# Editing a helical minibinder against a NUDIX hydrolase

The surface this binder covers is a stretch of β-sheet bordered by loops, which carry exposed aromatic rings and several acidic side chains. It belongs to a NUDIX hydrolase from the Terrabacteria group. The binder is a 70-residue miniprotein with three helices. All structures and binding outcomes described here are computational predictions, not measurements.

Target sequence: MRVANKAIIVRDEHLLVTVNSGDFPTFYLCPGGGQDHGEDAYAGLRRECREEIGCEVLVGELAFVRDYIAADHEFADQDAWAHQREAYFFCDLAPGAEPRMTDAGDLWQTGIAWLPVDGLHDQPLWPRALARWLATAEADRPRYLGNVN

Starting binder: QQTAEEALEQYAKDLDEMSYDQAQPAAALYAEQLKKLGVSDSEIKDFFAAAARRFRRRRRRRRRRRRRRR

Predicted structure:
Amino acid sequence: MRVANKAIIVRDEHLLVTVNSGDFPTFYLCPGGGQDHGEDAYAGLRRECREEIGCEVLVGELAFVRDYIAADHEFADQDAWAHQREAYFFCDLAPGAEPRMTDAGDLWQTGIAWLPVDGLHDQPLWPRALARWLATAEADRPRYLGNVN
Amino acid sequence: QQTAEEALEQYAKDLDEMSYDQAQPAAALYAEQLKKLGVSDSEIKDFFAAAARRFRRRRRRRRRRRRRRR
Repeated sequence: MRVANKAIIVRDEHLLVTVNSGDFPTFYLCPGGGQDHGEDAYAGLRRECREEIGCEVLVGELAFVRDYIAADHEFADQDAWAHQREAYFFCDLAPGAEPRMTDAGDLWQTGIAWLPVDGLHDQPLWPRALARWLATAEADRPRYLGNVN
Repeated sequence: QQTAEEALEQYAKDLDEMSYDQAQPAAALYAEQLKKLGVSDSEIKDFFAAAARRFRRRRRRRRRRRRRRR
């Protein structure tokens, strides 16, 4: 099983995302990625944000956890792929920080964008449940989403 | 227009280079696009099964992007 950490950064009612483009339709992800051996979630998330958006982030409260079990999605071969558990944390940008592309991001990361929170369900934002979760009243938000993509 | 054969070849190459995080949305989007190109459900299943087997044999982490070999 792999562990990854993701940053939910909302500023002025806009969600910060990475733009991912290639020979596939463009899609958006929260900044973040896999936790390396020897890191806790906070250290891993700060490192991923430096790599993907060029910023130091202030890691706040845990928002939710989800699983991606590849064998239950498009990858039907049960032994072939990973199971990834993802923790999503609310984060703020450090004072004065502005997101930017770096040389350290993934090959398919082609940009950074701010998406209006009101319209997220119409955007190619993944996991698909994230838009619904953000639209749910805080008191009703689940902390664990199960196996979702 | 991209043919089904061209799509299958390109999507396999892309999946073999993707991070775990990117492959999750990409697989869903590729499945939709292959259906639109007329690829059967059984062929789509075989495609992803083969991709999963190749993924198992390669490094599963990020390729340690930006690190040069020493």

The binder's second helix lies across the middle of the site, with its first and third helices meeting loops on either side. Each mutant is compared with the parent, the best design so far, and its edits are dropped unless it becomes the new parent.

## A26F and R65M

Binder Ala26 grazes target Phe27, while binder Arg65 has no lasting contact with the target. The mutant scores far below the parent, and the calculation cannot place it reliably. A phenyl ring may be too large for the space at position 26, though the edits are not tested separately.

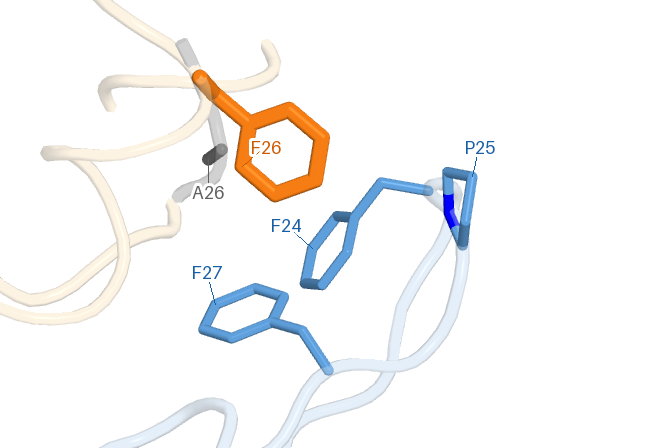
A26F beside target Phe24, Pro25 and Phe27, with the old side chain in gray, the new one in orange and target residues in blue. In every panel, a dashed line is a polar contact in that particular model; the text goes by what most predictions agree on, which may be fewer bonds.

## Q24T and A27Y

Binder Gln24 hydrogen-bonds to target Arg66 and Glu86, rests against Tyr68, and makes a backbone hydrogen bond with Asn149. Binder Ala27 touches target Glu74 and Phe75. The pair is strongly disfavored by the calculation, and no dependable binding mode emerges. Threonine is probably too short to reach glutamine's partners, and tyrosine may crowd the neighboring loop.

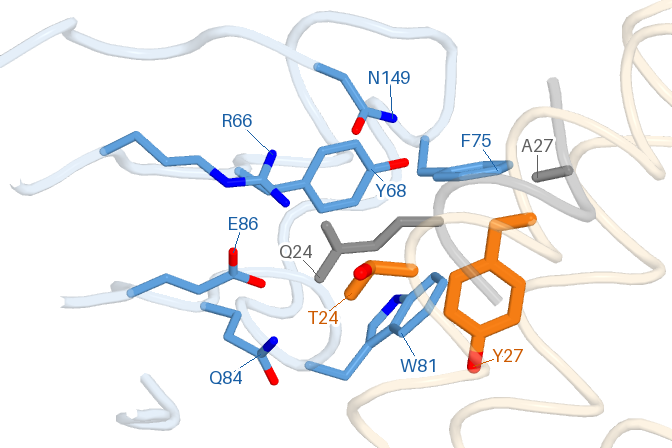
Q24T and A27Y among target Arg66, Tyr68, Phe75 and Glu86.

## D14Q and A26L

Binder Asp14 sits near another negative charge, target Asp23, and binder Ala26 just reaches target Phe27. This mutant scores below the parent. Gln14 hydrogen-bonds to the backbone of target Asp23, and Leu26 meets target Phe24 and Phe27. However, the binder moves, its Gln10 leaving target Asp23 and its Ala28 leaving target Trp126. Extra bulk at position 26 could be displacing it, which would also fit A26F.

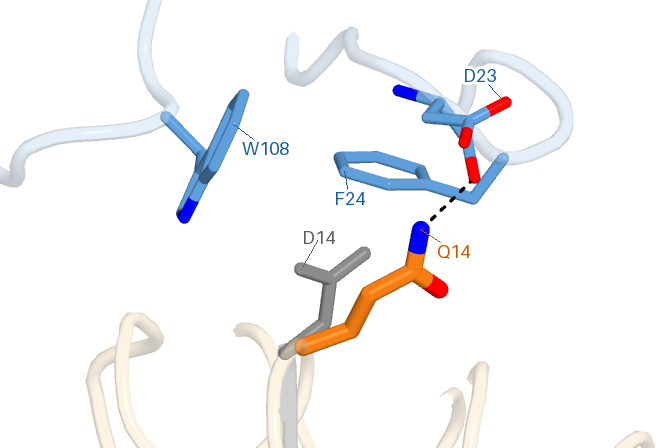
D14Q near target Asp23, Phe24 and Trp108.

## F48I and R60Q

Binder Phe48 lies against target Glu74 and Phe75, whereas binder Arg60 has no regular partner on the target. The calculation disfavors the mutant by a wide margin. Neither new residue engages the target, and binder Ala27 loses target Glu74. The likelier cause is F48I, since the shorter isoleucine fails to reach a loop that the ring could touch.

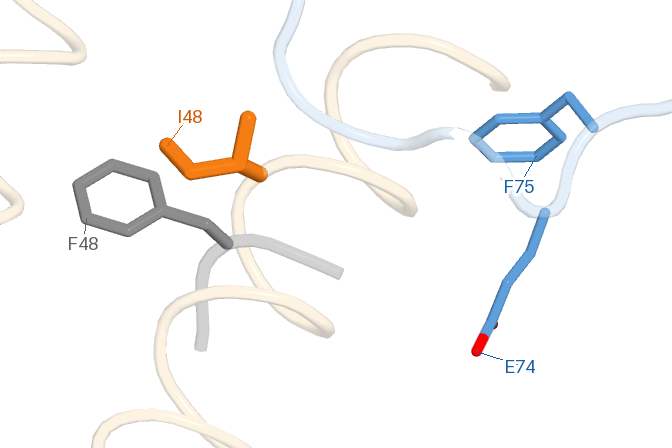
F48I opposite target Glu74 and Phe75.

## Q10F and A28N

Binder Gln10 hydrogen-bonds to target Asp23, and binder Ala28 sits against target Trp126. The result falls far below the parent, with no trustworthy model of the complex. Both edits plausibly mismatch their surroundings: phenylalanine cannot hydrogen-bond to a carboxylate, and asparagine brings a polar group to an aromatic ring while suiting a helix less well than alanine.

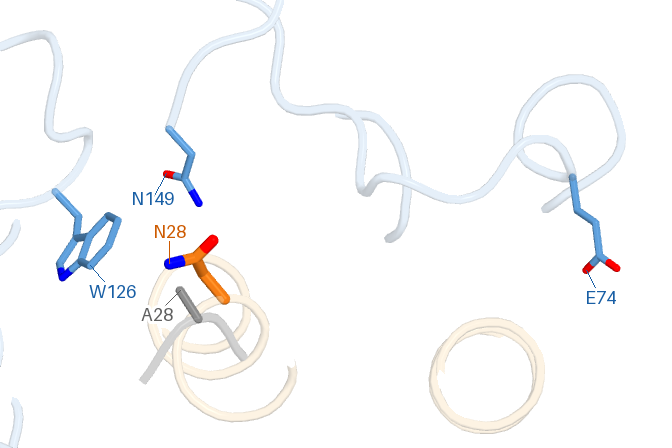
A28N near target Glu74, Trp126 and Asn149.

## Q10K and A49R

Binder Gln10 again starts with its hydrogen bond to target Asp23, and binder Ala49 touches target Asp77. The calculation favors this mutant, which becomes the parent with both edits.

Lys10 forms a salt bridge with target Asp23, while Arg49 only brushes target Asp77. Binder Tyr11, Leu29 and Tyr30 also gain contacts with target Phe24, although binder Met18 loses that ring. Pairing opposite charges at position 10 is the most direct explanation, but Arg49 may contribute.

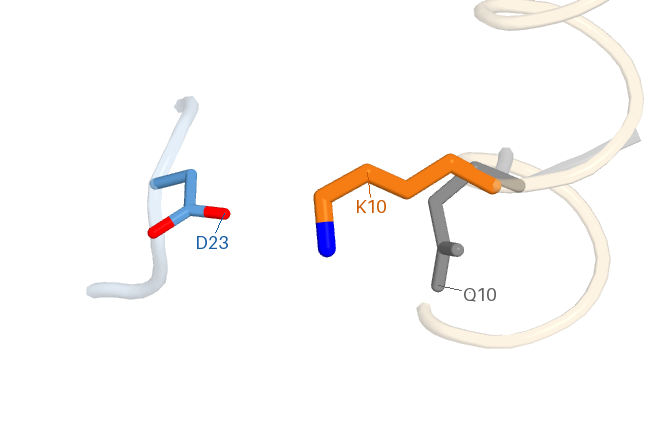
Q10K beside target Asp23.

## D14E and F48Y

In the new parent, binder Asp14 touches target Trp108, and binder Phe48 still meets target Glu74 and Phe75. The mutant scores below this parent. Glu14 reaches target Asp23, Phe24 and Trp108, Tyr48 keeps the old ring's partners, and the binder settles differently. The longer acid brings negative charge close to target Asp23, which may outweigh its added contacts. The tyrosine hydroxyl could also carry a cost.

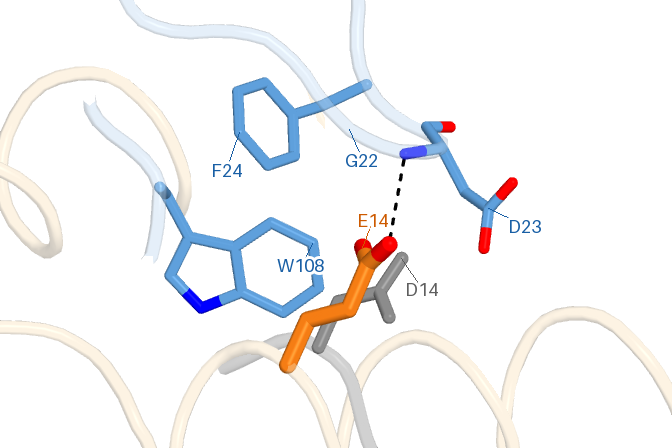
D14E among target Gly22, Asp23, Phe24 and Trp108.

## D14K and Y30F

Binder Asp14 rests on target Trp108. Binder Tyr30 touches target Phe24 and Pro25 and hydrogen-bonds to the Phe24 backbone. This pair scores above the parent and is carried forward, joining Q10K and A49R.

Lys14 hydrogen-bonds to the backbone of target Gly22 and lies against Phe24 and Trp108. Phe30 keeps target Phe24 but gives up the hydrogen bond, and binder Glu17 gains target Leu107 and Trp108. Lysine seems well suited here, offering a hydrocarbon stem to the rings and a positive tip to an acidic loop. Its share of the gain cannot be separated from that of Y30F.

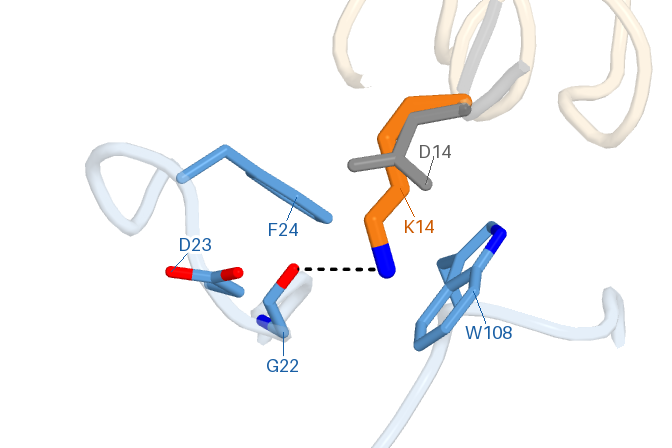
D14K among target Gly22, Asp23, Phe24 and Trp108.

## M18I and L29F

Binder Met18 touches target Phe24, and binder Leu29 nestles among target Pro25, Phe27 and Trp126. The mutant is heavily disfavored, and its position on the target is uncertain. Both edits keep hydrophobic character, so shape is the likely problem: isoleucine branches near the backbone, and phenylalanine may overfill the space that leucine occupies.

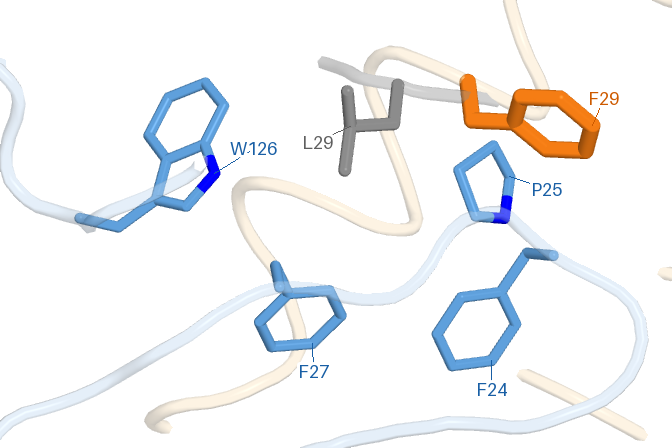
L29F surrounded by target Phe24, Pro25, Phe27 and Trp126.

## E17I and A52W

Binder Glu17 lies along target Leu107 and Trp108, hydrogen-bonding to the latter, and binder Ala52 touches target Trp81. Together the edits score far below the parent. Ile17 keeps both neighbors without the hydrogen bond, while Trp52 meets target Tyr68, Phe75 and Ala82. The binder is displaced, separating its Ala27 from target Phe75 and its Phe55 from target Trp81. The large indole may be wedging the surfaces apart.

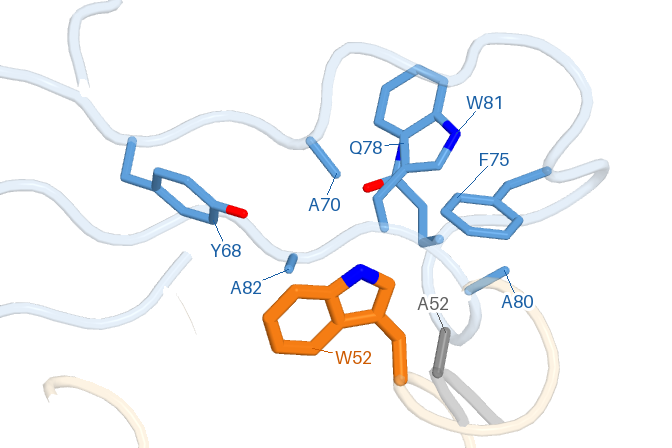
A52W near target Tyr68, Phe75, Trp81 and Ala82.

## A28P and A52N

The two binder alanines each touch a target tryptophan, Ala28 meeting Trp126 and Ala52 meeting Trp81. The calculation strongly disfavors this mutant. The binder adopts a different placement, with Pro28 on target Trp108 and Asn52 over at target Asp23 and Pro25. Proline lacks the backbone NH that a helix needs, so disruption of the central helix is a reasonable suspicion.

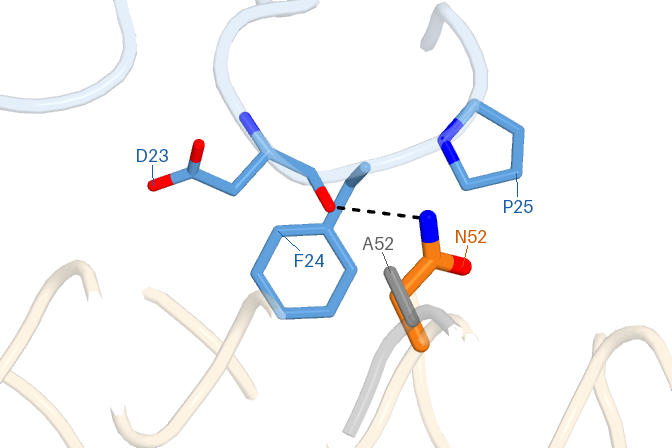
A52N near target Asp23, Phe24 and Pro25, with the old binder laid onto the new pose.

## Q2L and L37A

Neither binder Gln2 nor binder Leu37 makes a persistent contact with the target. The mutant scores about level with the parent, which is retained. The new side chains also stay clear of the target, probably explaining why they matter so little.

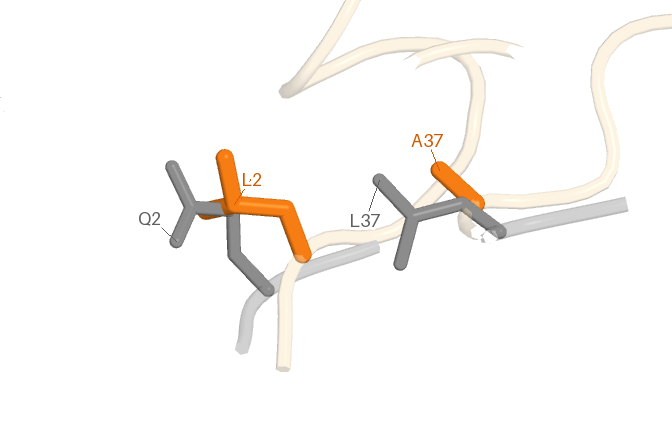
Q2L and L37A, with no target residue close enough to draw.

## A52N and R59D

Binder Ala52 touches target Trp81, and binder Arg59 has no consistent target partner. The calculation is essentially indifferent to this pair, so the parent stays. Asn52 contacts target Ala80 and Trp81 and hydrogen-bonds to the Trp81 backbone, while Asp59 forms a salt bridge with target Arg2. These additions bring no net predicted gain. Asparagine can be accommodated at position 52 here, which points to A28P as the main trouble in the earlier pairing.

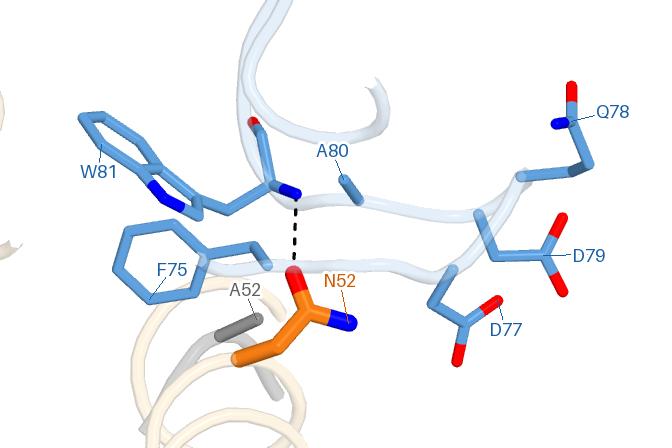
A52N beside the target loop holding Phe75, Ala80 and Trp81.

## A27M and F30W

Binder Ala27 fits against target Glu74 and Phe75, and binder Phe30 against target Phe24. Enlarging both puts the mutant far below the parent. Met27 touches target Trp81 instead, while Trp30 stays on target Phe24. Binder Lys14 takes over the salt bridge to target Asp23 from Lys10, and binder Gln24 loses its bond to target Asn149. As with A27Y, limited room at position 27 is a plausible cause.

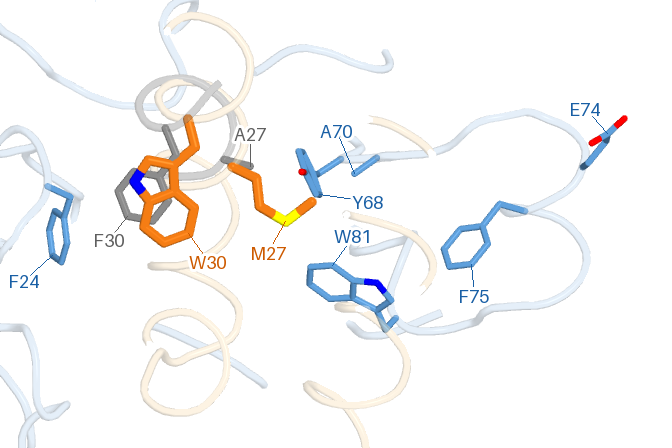
A27M and F30W with target Phe24, Glu74, Phe75 and Trp81.

## K14A and F48Y

Binder Lys14 bonds to the backbone of target Gly22 and touches Phe24 and Trp108, while binder Phe48 meets target Glu74 and Phe75. The mutant is disfavored by the calculation. Ala14 retains only target Phe24, and binder Lys10 loses its salt bridge. Tyr48 again keeps its neighbors. The loss of lysine's reach would explain the result, but F48Y appears in both this and the D14E mutant and could hurt in each.

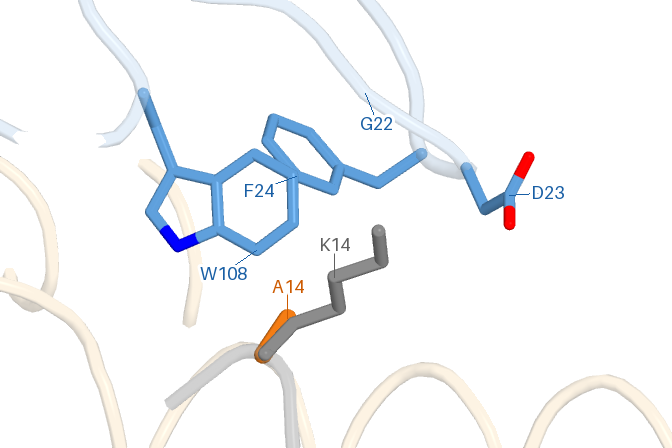
K14A near target Gly22, Asp23, Phe24 and Trp108.

## K10P and F55V

Binder Lys10 pairs with target Asp23, and binder Phe55 leans on target Trp81. This combination scores below the parent. Pro10 no longer engages the target, binder Lys14 loses target Trp108, and Val55 still touches target Trp81. Likely costs include the missing salt bridge, proline's strain on the first helix, and valine's smaller surface.

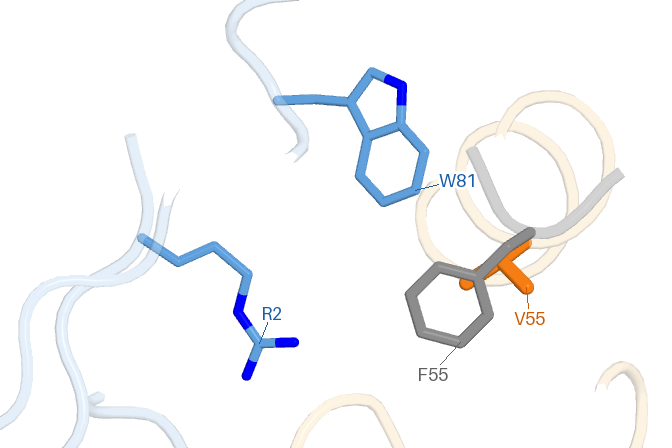
F55V near target Arg2 and Trp81.

## Q24Y and R59E

Binder Gln24 holds its hydrogen bonds to target Arg66 and Glu86, and binder Arg59 has no stable contact. The mutant lands far below the parent. Tyr24 touches target Tyr68 and Gln84 and keeps the backbone bond to Asn149, but the bonds to Arg66 and Glu86 disappear. Glu59 only skims target Arg2. Since an acid at position 59 was tolerated before, the lost hydrogen bonds are the likelier cause, consistent with Q24T.

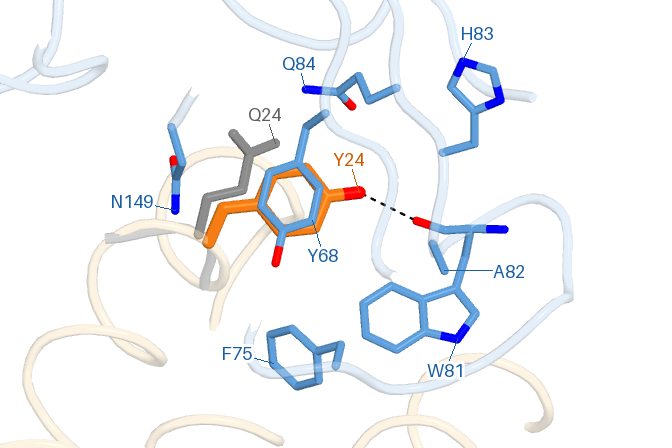
Q24Y among target Tyr68, Gln84 and Asn149.

## K14T and E17V

Binder Lys14 hydrogen-bonds to target Gly22, and binder Glu17 to target Trp108. The calculation disfavors the replacements. Thr14 still touches target Phe24 and Trp108, and Val17 still touches target Leu107 and Trp108, but both hydrogen bonds are gone. That loss may explain the drop, along with the poor helix propensity of these β-branched residues.

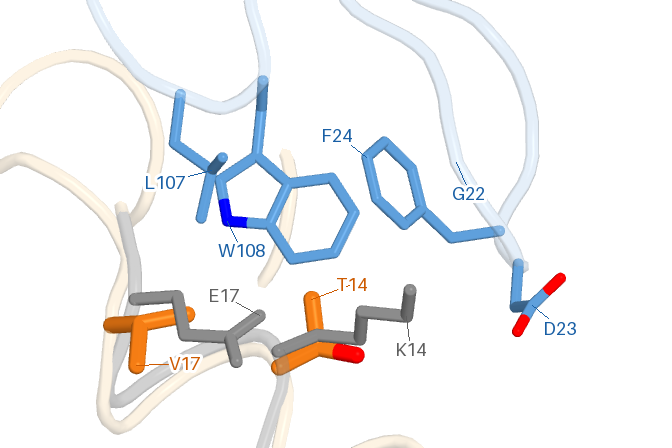
K14T and E17V beside target Gly22, Phe24, Leu107 and Trp108.

## The resulting design

The best design carries Q10K, D14K, Y30F and A49R. It scores far above the starting binder, and its predicted interface is confident.

Final binder: QQTAEEALEKYAKKLDEMSYDQAQPAAALFAEQLKKLGVSDSEIKDFFRAAARRFRRRRRRRRRRRRRRR

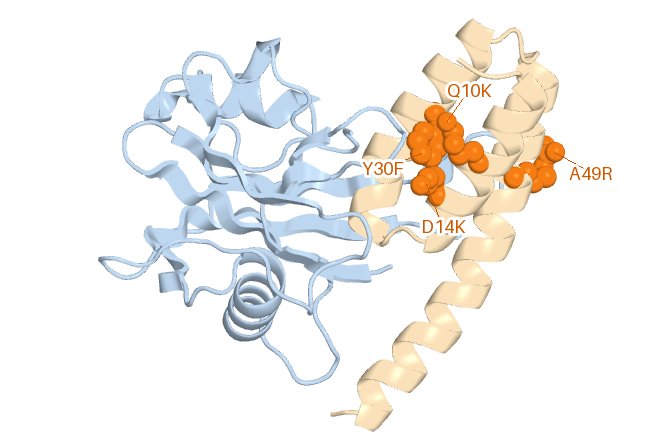
The whole final complex, with the target in pale blue, the binder in pale orange and side chains that differ from the start as orange spheres.

## What this target wants from a binder

Every edit came in a pair, so preferences at single positions remain inferences. At the center, the predictions favor binder Gln24, whose amide can both accept and donate hydrogen bonds, serving target Arg66 and Glu86. Nearby they favor alanine at binder positions 26, 27 and 28, and Leu29 against target Pro25, Phe27 and Trp126. Binder Tyr20, Asp21, Gln22 and Pro25 also sit in the modelled interface, but are never varied.

Along the first helix, the predictions favor long side chains with polar tips: Lys10 for target Asp23, Lys14 for target Gly22, Phe24 and Trp108, and Glu17 for target Trp108. They also favor binder phenylalanines at position 30 against target Phe24, at 48 against target Phe75, and at 55 against target Trp81, with a modest side chain at 52.

The predictions argue against extra bulk on the central helix's contact face, acids near target Asp23, proline substitutions within helices, and giving up the hydrogen bonds at binder positions 14, 17 and 24. A new contact is not enough to improve predicted binding, and it often comes at the expense of an existing one.